Client: The target is a single-stranded DNA-binding protein from Bacteroidales: MPSINKVILLGHVGKEPDIRYVDQGVCVAQVRLATNEPGYTLANGTQVPERTEWHNVIFWRKLAETVEKYVHTGDAIYVEGKIQSRSYDDKQGITRYITEIWAEDLKLFSSKKDTAPTNG

The starting nanobody is: QVQLVESGGGLVQAGGSLRLSCAASGRISSSYNMGWFRQAPGKERESVAAIISILGLTHYADSVKGRFTISRDNSKNTVYLQMNSLKPEDTAVYYCAASPKIIGTEPSEFDYWGQGTQVTVSS

Co-folded model of the target and the binder:
């Protein structure tokens, strides 16, 4: 039975990535990634405000090493991966749900050049 | 409620071995990270070893790499620390701990703690 589990995100990093080394130097990185949905106006004139969605993105091995070297707060990044969800009971016995994006590809944008675009 | 009970501590001569056990009760799922920590008198609690269960990874402090091995038996809901080639510097109270977080290796990242078991390594 065929199925697809694919996530594609382009957003901005919310805080410095959490970098850890485990298992004889295996790098793991956690990134809080923000994506924005633009605001709009309904037909009756009601304004719907811009909204930010936060994502927990997990990187392993070479992708995590790339995050460690090049990814900082405020950076724009492109991520492909898959959704992984799990639940646990907290100290009060309340079931909590965690949804994470397990990254499979990462694209970095850009130089920090201050050069204006051509004709701009 | 979640309870963690350590056992297997004691007095052992340098170069010897001990195996610590941590029996977990309550609603600890196999996806919880489990770890061993230790605290010597006058020192802060430090990480010894951790299992990052959902990722299938382990972590060891540099001071114990190659000598200690952490393992888990999910059928018994028990975590072990095999400690070989023990040194006087390994003398401490050893604590078992658990965390539902996806990455947890430091004491501040663990929510559930055992009472500790004393390990004393004589010269």
């Amino acid at each position: 039975m065929p199925s697809i589990n694919k996530v594609i995100l382009l957003g901005h990093v919310g805080k410095e990535p959490d970098i850890r080394y485990v298992d004889q130097g295996v790098c793991v990185a956690q990134v809080r990634l923000a994506t924005n949905e633009p605001g709009y106006t309904l037909a009756n004139g009601t304004q719907v405000p811009e909204r930010t969605e936060w994502h927990n993105v997990i990187f392993w091995r070479k992708l995590a090493e790339t995050v460690e070297k090049y990814v900082h707060t405020g950076d724009a990044i492109y991520v492909e991966g898959k959704i992984q969800s799990r639940s646990y009971d907290d100290k009060q016995g309340i079931t909590r749900y965690i949804t994470e994006i397990w990254a499979e590809d990462l694209k970095l944008f850009s130089s920090k050049k201050d050069t204006a675009p051509t004709n701009g | 409620q979640v309870q963690l009970v350590e056992s297997g501590g004691g007095l052992v001569q340098a170069g010897g071995s001990l195996r610590l056990s941590c029996a977990a009760s309550g609603r600890i799922s196999s996806s919880y990270n489990m770890g061993w920590f230790r605290q010597a008198p006058g020192k802060e609690r430090e990480s010894v070893a951790a299992i990052i269960s959902i990722l299938g990874l382990t972590h060891y402090a540099d001071s114990v790499k190659g000598r200690f091995t952490i393992s888990r038996d999910n059928s018994k809901n028990t975590v072990y620390l095999q400690m070989n080639s023990l040194k006087p510097e390994d003398t401490a109270v050893y604590y078992c701990a658990a965390s539902p977080k996806i990455i947890g290796t430091e004491p501040s990242e663990f929510d559930y703690w055992g009472q500790g078991t004393q390990v004393t390594v004589s010269s």

Consultant: Every structure and outcome here is predicted; none rests on a measurement.

Client: Numbering each chain sequentially, is the binder candidate I54->R + T105->I an upgrade or a downgrade?

Consultant: A predicted upgrade, and it becomes the parent, the design that further substitutions build on. The starting nanobody has no reliable placement. Now R54 in CDR2 forms a salt bridge with target E100 and lies against W102, despite the target's positive R86 nearby. I105 in CDR3 makes a nonpolar contact with target V22. Either substitution, or both, could be responsible.

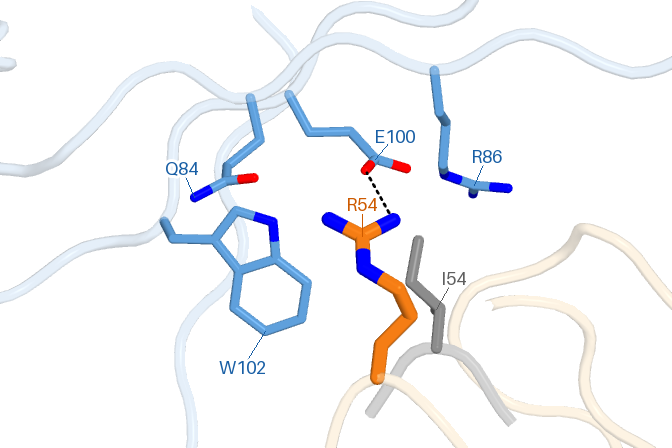
I54->R, with the old side chain gray, the new one orange, and target Q84, R86, E100 and W102 blue. Only one of the repeated predictions is pictured each time, with dashes for its possible hydrogen bonds; a bond that most other predictions lack is treated as absent in the text.

Client: Could L55->F cost the binder some of its grip?

Consultant: No, the predicted grip stays about the same, and the parent is kept. L55 touches target V28, W60 and W102. The larger ring also reaches target I58, but binder I102 loses contact with target E100, perhaps offsetting that gain.

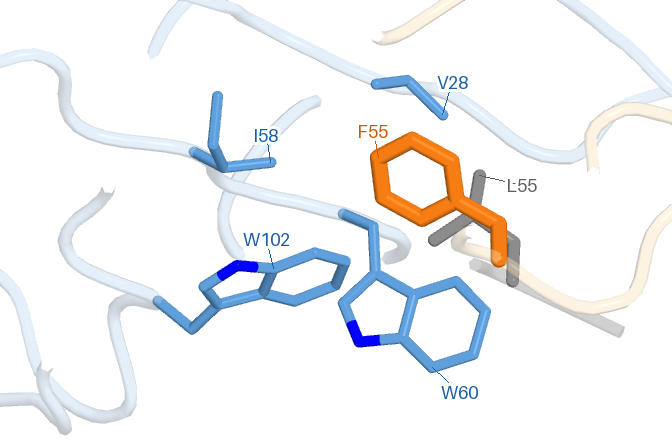
L55->F beside target V28, I58, W60 and W102.

Client: In which direction does E109->Q push binding?

Consultant: Sharply downward, in the prediction. Glutamine lacks the charge behind E109's salt bridge to target R20, and the candidate has no dependable pose. This particular parent may rely on that bridge to stay in place.

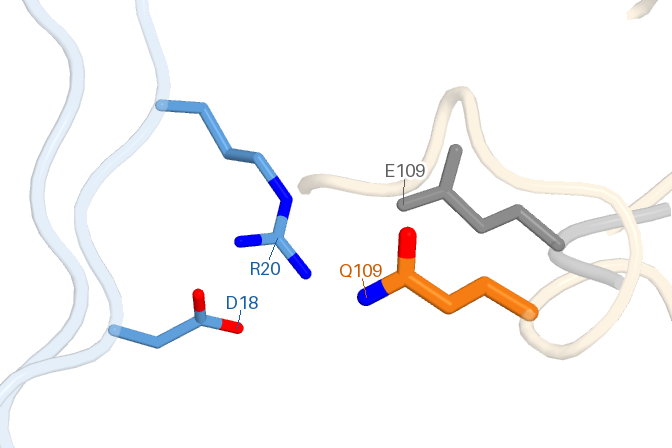
E109->Q near target D18 and R20.

Client: Does L55->F + P100->Y + I102->K gain or lose affinity against the parent?

Consultant: It loses much of its predicted affinity, with no convincing placement left. In the parent's CDR3, P100 touches target Y88 and makes a backbone hydrogen bond to R86, while I102 meets target I58, E100 and W102. Since F55 alone is tolerated, suspicion falls on losing proline's rigidity or putting a charge against nonpolar side chains.

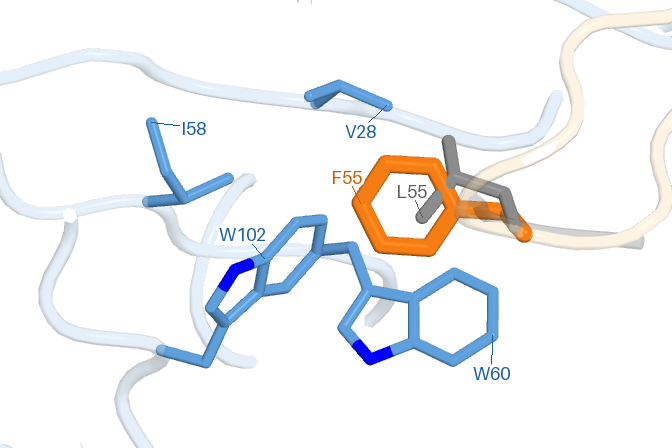
L55->F, overlaid on the parent's pose, with target V28, I58, W60 and W102.

Client: Is R54->S + L55->G + I103->G deleterious to binding?

Consultant: Yes, severely, as modelled, and the pose becomes uncertain. It strips away R54's salt bridge, L55's hydrophobic contacts and the I103 side chain that covers target R20, V22 and V28. The glycines may also slacken the loops.

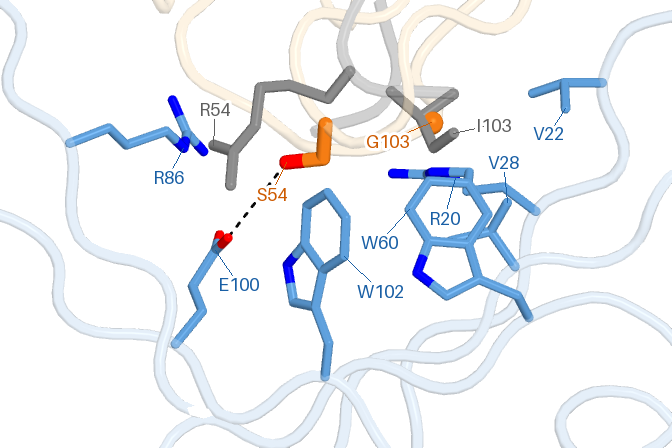
R54->S + I103->G with target R20, V22, V28, E100 and W102.

Client: Is I52->L + L55->F + E109->Q an upgrade or a downgrade?

Consultant: A computed upgrade, and the new parent. L52 keeps the contact with target V22, F55 adds target I58, and Q109 only grazes target R20. Elsewhere, binder I103 gains target D18, and binder Y112 hydrogen-bonds to the backbone of target K91. Alone, F55 is neutral and Q109 damaging, so their effects seem to depend on context; the salt bridge to target R20 is dispensable here.

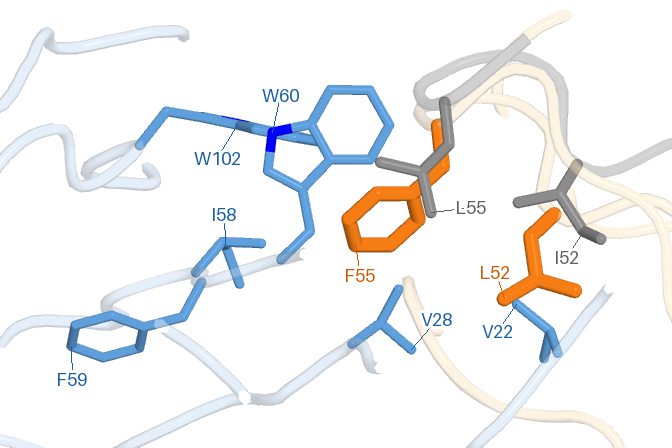
I52->L + L55->F with target V22, V28, I58, W60 and W102.

Client: Could L57->F loosen the grip?

Consultant: Yes, the predicted grip loosens greatly, and no trustworthy pose remains. L57 nestles against target V22, V26 and W60. Phenylalanine is also hydrophobic, so its bulk or flat shape is the likely problem.

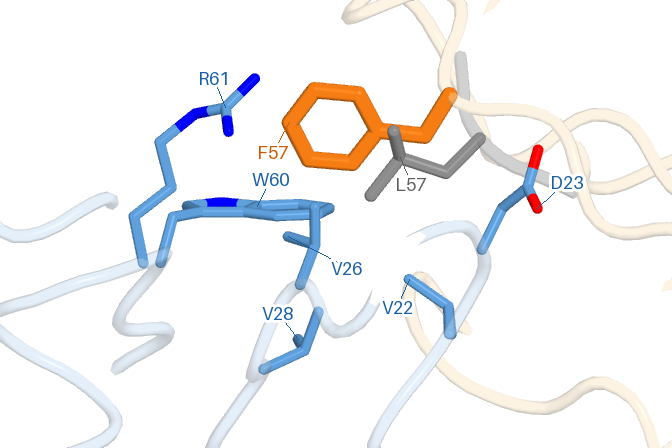
L57->F beside target V22, V26 and W60.

Client: Which way does Y32->R + F55->W + H59->R push binding?

Consultant: Steeply downward, as computed, with no settled placement. Y32 in CDR1 rests on target Y88 and hydrogen-bonds to the D89 backbone, F55 covers the hydrophobic patch around target W60, and H59 touches target V22. Arginines may suit these surfaces poorly, or tryptophan may be too large.

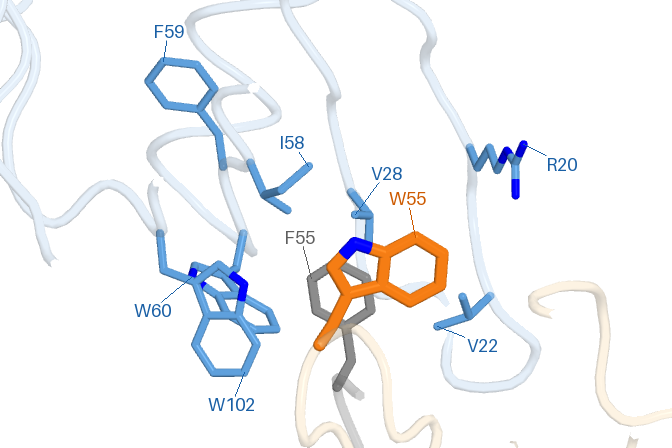
F55->W among target V28, I58, W60 and W102.

Client: Does L57->N + I103->Y + I105->W gain or lose affinity?

Consultant: It is expected to lose a great deal, and its pose is unresolved. Asparagine makes L57's hydrophobic contact site polar. I103 lies against target D18, R20 and V28, and I105 against target R20, where large rings may not fit.

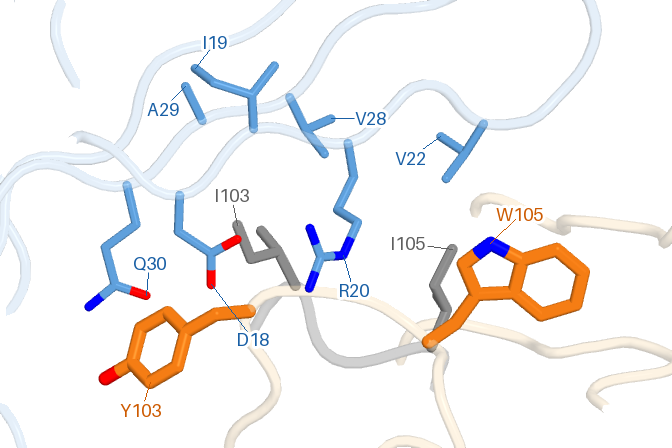
I103->Y + I105->W, overlaid on the parent's pose, with target D18, R20, V22 and V28.

Client: Is P107->V deleterious?

Consultant: No, it is predicted to be advantageous, and it joins the parent. Neither residue makes a lasting contact with the target, so contacts don't explain the gain. Replacing proline might let CDR3 adjust its shape.

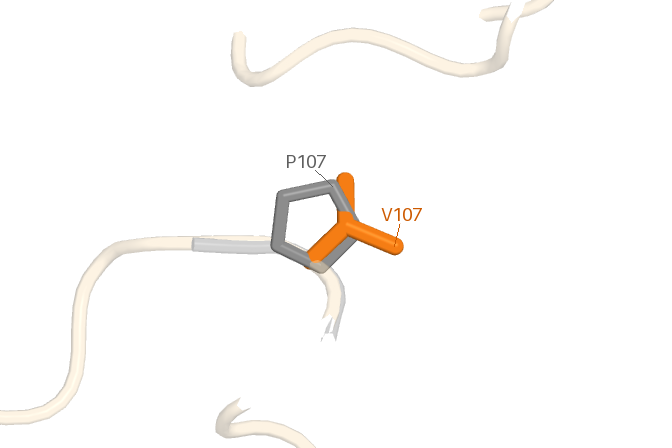
P107->V, with no target residue close enough to draw.

Client: Is Y32->F + I103->L an upgrade or a downgrade?

Consultant: An upgrade in the prediction, and both carry forward. F32 still rests on target Y88, though without the hydroxyl it loses the hydrogen bond to target D89. L103 keeps target D18, R20, V28 and A29 and adds Q30. Leucine's branching may fit this strand surface better, but this candidate doesn't separate the two substitutions.

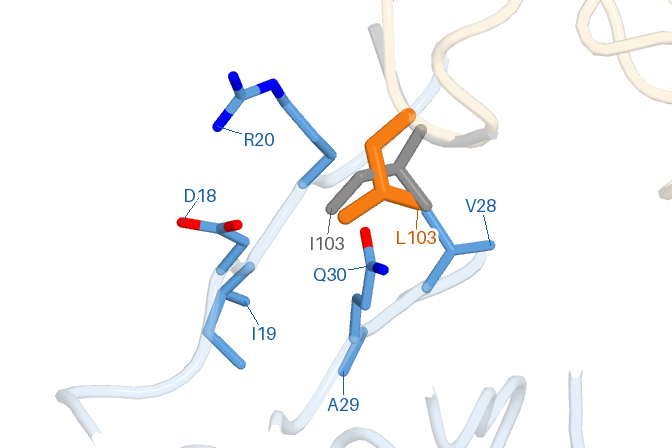
I103->L against target D18, R20, V28, A29 and Q30.

Client: Could K101->N + L103->I cost some grip?

Consultant: No, the modelled grip is much as before, so the parent stands. K101 has no persistent contact, and N101 only brushes target Q30. I103 gives up target A29, while binder S31 gains a hydrogen bond to target R86. Either leucine or isoleucine seems workable at 103.

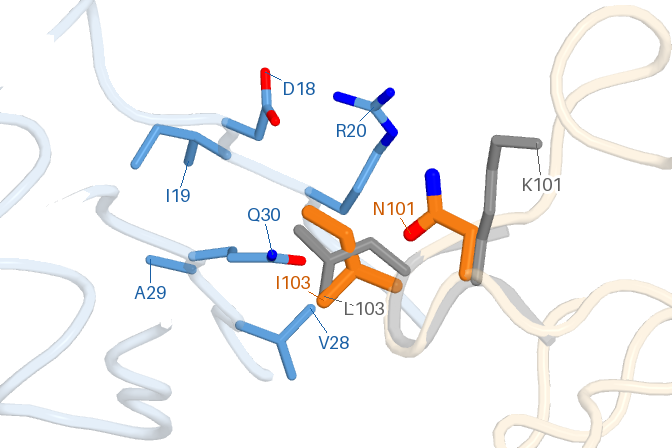
K101->N + L103->I near target D18, R20, V28, A29 and Q30.

Client: In which direction does S31->Q + R54->D + L103->M push binding?

Consultant: Far downward, by prediction, leaving no credible pose. S31 only skims target R86, and methionine is a more flexible replacement for the well-seated L103. The clearest suspect is D54, which puts a negative charge where R54 pairs with target E100 and hydrogen-bonds to target Q84, though its effect isn't isolated.

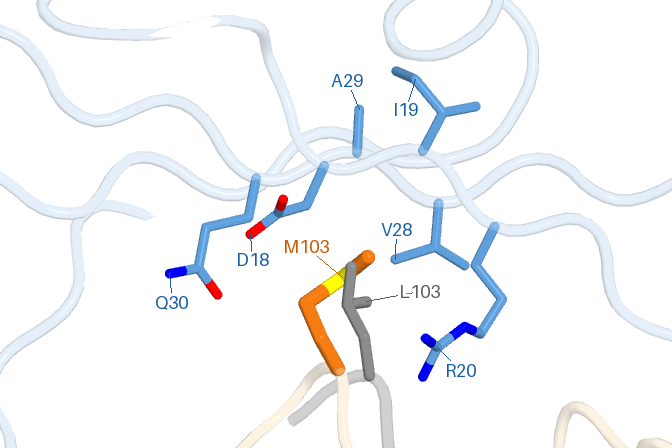
L103->M beside target D18, R20, V28, A29 and Q30.

Client: Does S29->T + L52->N + P100->D gain or lose affinity?

Consultant: It loses heavily in computed affinity and cannot be placed reliably. S29 hardly reaches target S87, but L52 leans on target V22 and P100 on target Y88. Polar or charged replacements probably suit those two surfaces badly, and losing proline may disturb the backbone hydrogen bond to target R86.

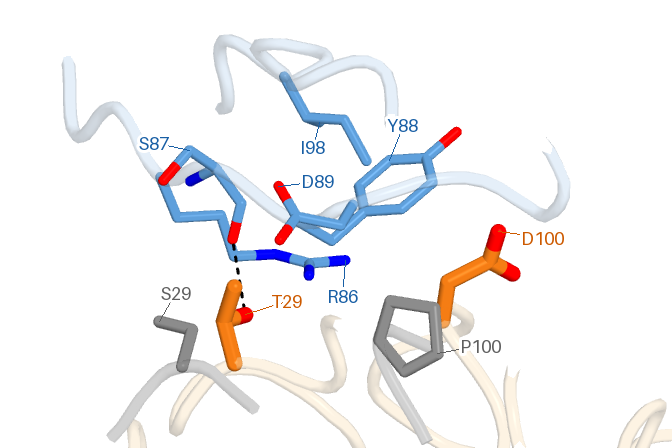
S29->T + P100->D near target R86, S87 and Y88.

Client: Is F32->W + Y112->S deleterious?

Consultant: Yes, strongly so in the prediction, with no clear binding arrangement. Tryptophan may crowd the spot where F32 meets target Y88. Serine is probably too short to replace Y112, which now lies along target K91 and hydrogen-bonds to the backbone of target D89.

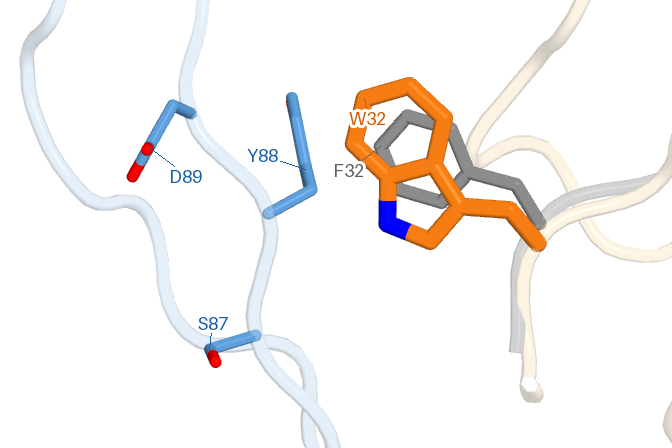
F32->W beside target S87, Y88 and D89.

Client: Is F55->G + I105->T an upgrade or a downgrade?

Consultant: A large predicted downgrade, without a dependable pose. Glycine removes the ring spanning target V28, I58, W60 and W102, while threonine offers less nonpolar surface where I105 touches target R20. Lost hydrophobic contact is a plausible cause at either site.

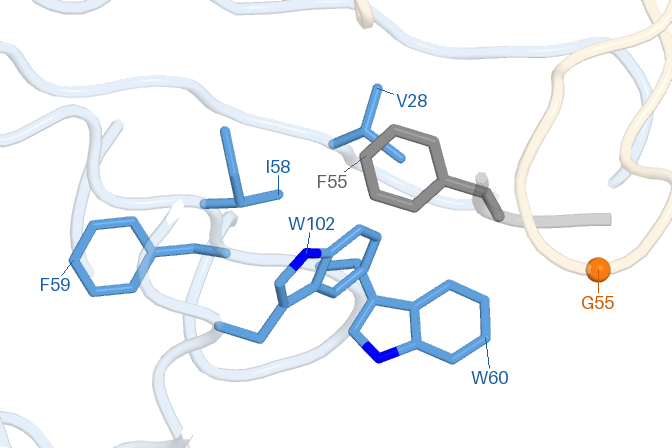
F55->G, overlaid on the parent's pose, with target V28, I58, W60 and W102.

Client: Could R54->Y + I102->F cost some grip?

Consultant: Yes, the expected grip is far looser, and the placement is in doubt. Tyrosine cannot reproduce R54's salt bridge to target E100, and phenylalanine may overfill the space where I102 meets target I58 and W102.

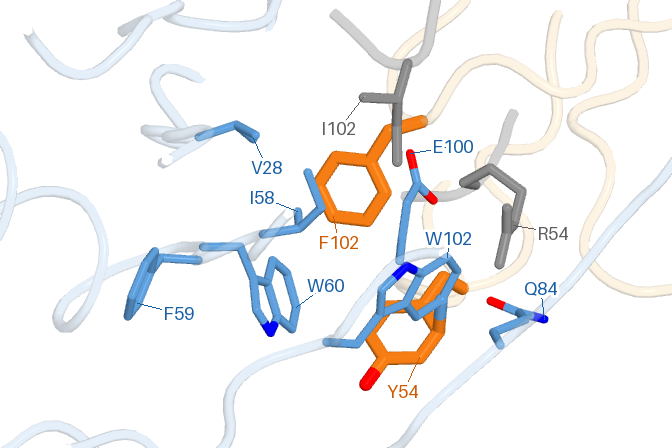
R54->Y + I102->F with target I58, Q84, E100 and W102.

Client: Which way does R54->I + I102->T + L103->I push binding?

Consultant: Well downward; the predicted loss is large. I54 keeps target W102 but loses Q84, R86 and the E100 salt bridge. T102 keeps target I58 and trades W102 for a hydrogen bond to E100, while I103 drops target A29. Binder F55 also slips off target V28 and I58, and binder L57 off target W60. The new hydrogen bond apparently cannot repay these losses.

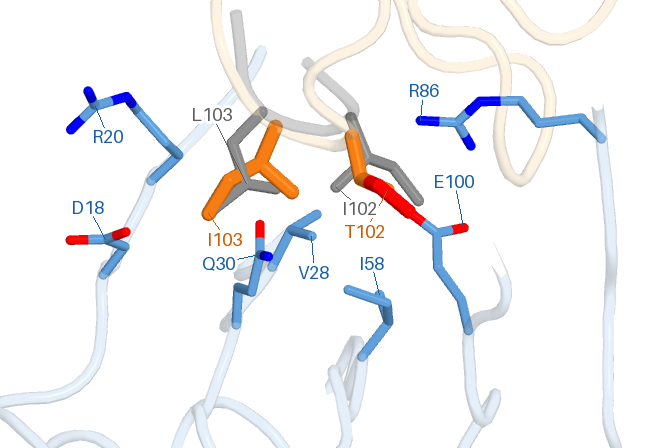
I102->T + L103->I with target D18, R20, V28, I58 and E100.

Client: Which design is best overall?

Consultant: The one carrying Y32->F + I52->L + I54->R + L55->F + I103->L + T105->I + P107->V + E109->Q. It has a confidently modelled interface and is predicted to bind far better than the start: QVQLVESGGGLVQAGGSLRLSCAASGRISSSFNMGWFRQAPGKERESVAAILSRFGLTHYADSVKGRFTISRDNSKNTVYLQMNSLKPEDTAVYYCAASPKILGIEVSQFDYWGQGTQVTVSS

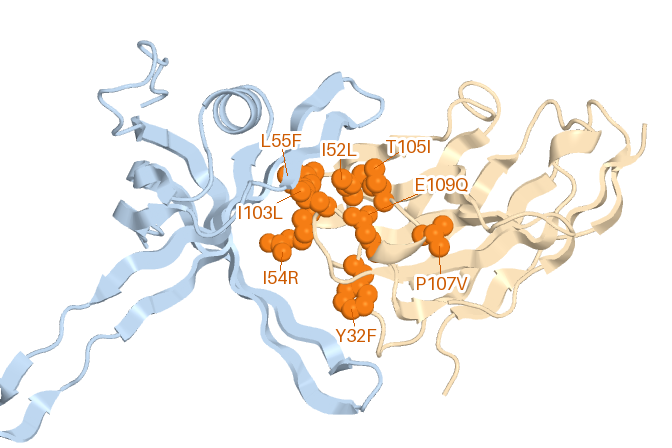
The final complex, with the target pale blue, the binder pale orange and the side chains that differ from the start as orange spheres.

Client: What does this target want from a binder?

Consultant: The predictions favor hydrophobic side chains covering its strands, together with arginine at binder position 54 to pair with target E100. In CDR2, they favor leucine or phenylalanine at 55 for target V28, W60 and W102, with binder L52, L57 and H59 around target V22.

In CDR3, they favor branched aliphatic residues: I102 for target I58 and W102, leucine or isoleucine at 103 for target R20 and V28, and I105 for target R20. Binder F32 and P100 hold target Y88, and binder D111 and Y112 engage target K91. Valine is preferred to proline at binder position 107, even without a steady contact.

They disfavor phenylalanine at binder position 57. Mostly on the evidence of combined substitutions, they also disfavor replacing R54, or putting glycine, polar residues or oversized rings at the hydrophobic contacts.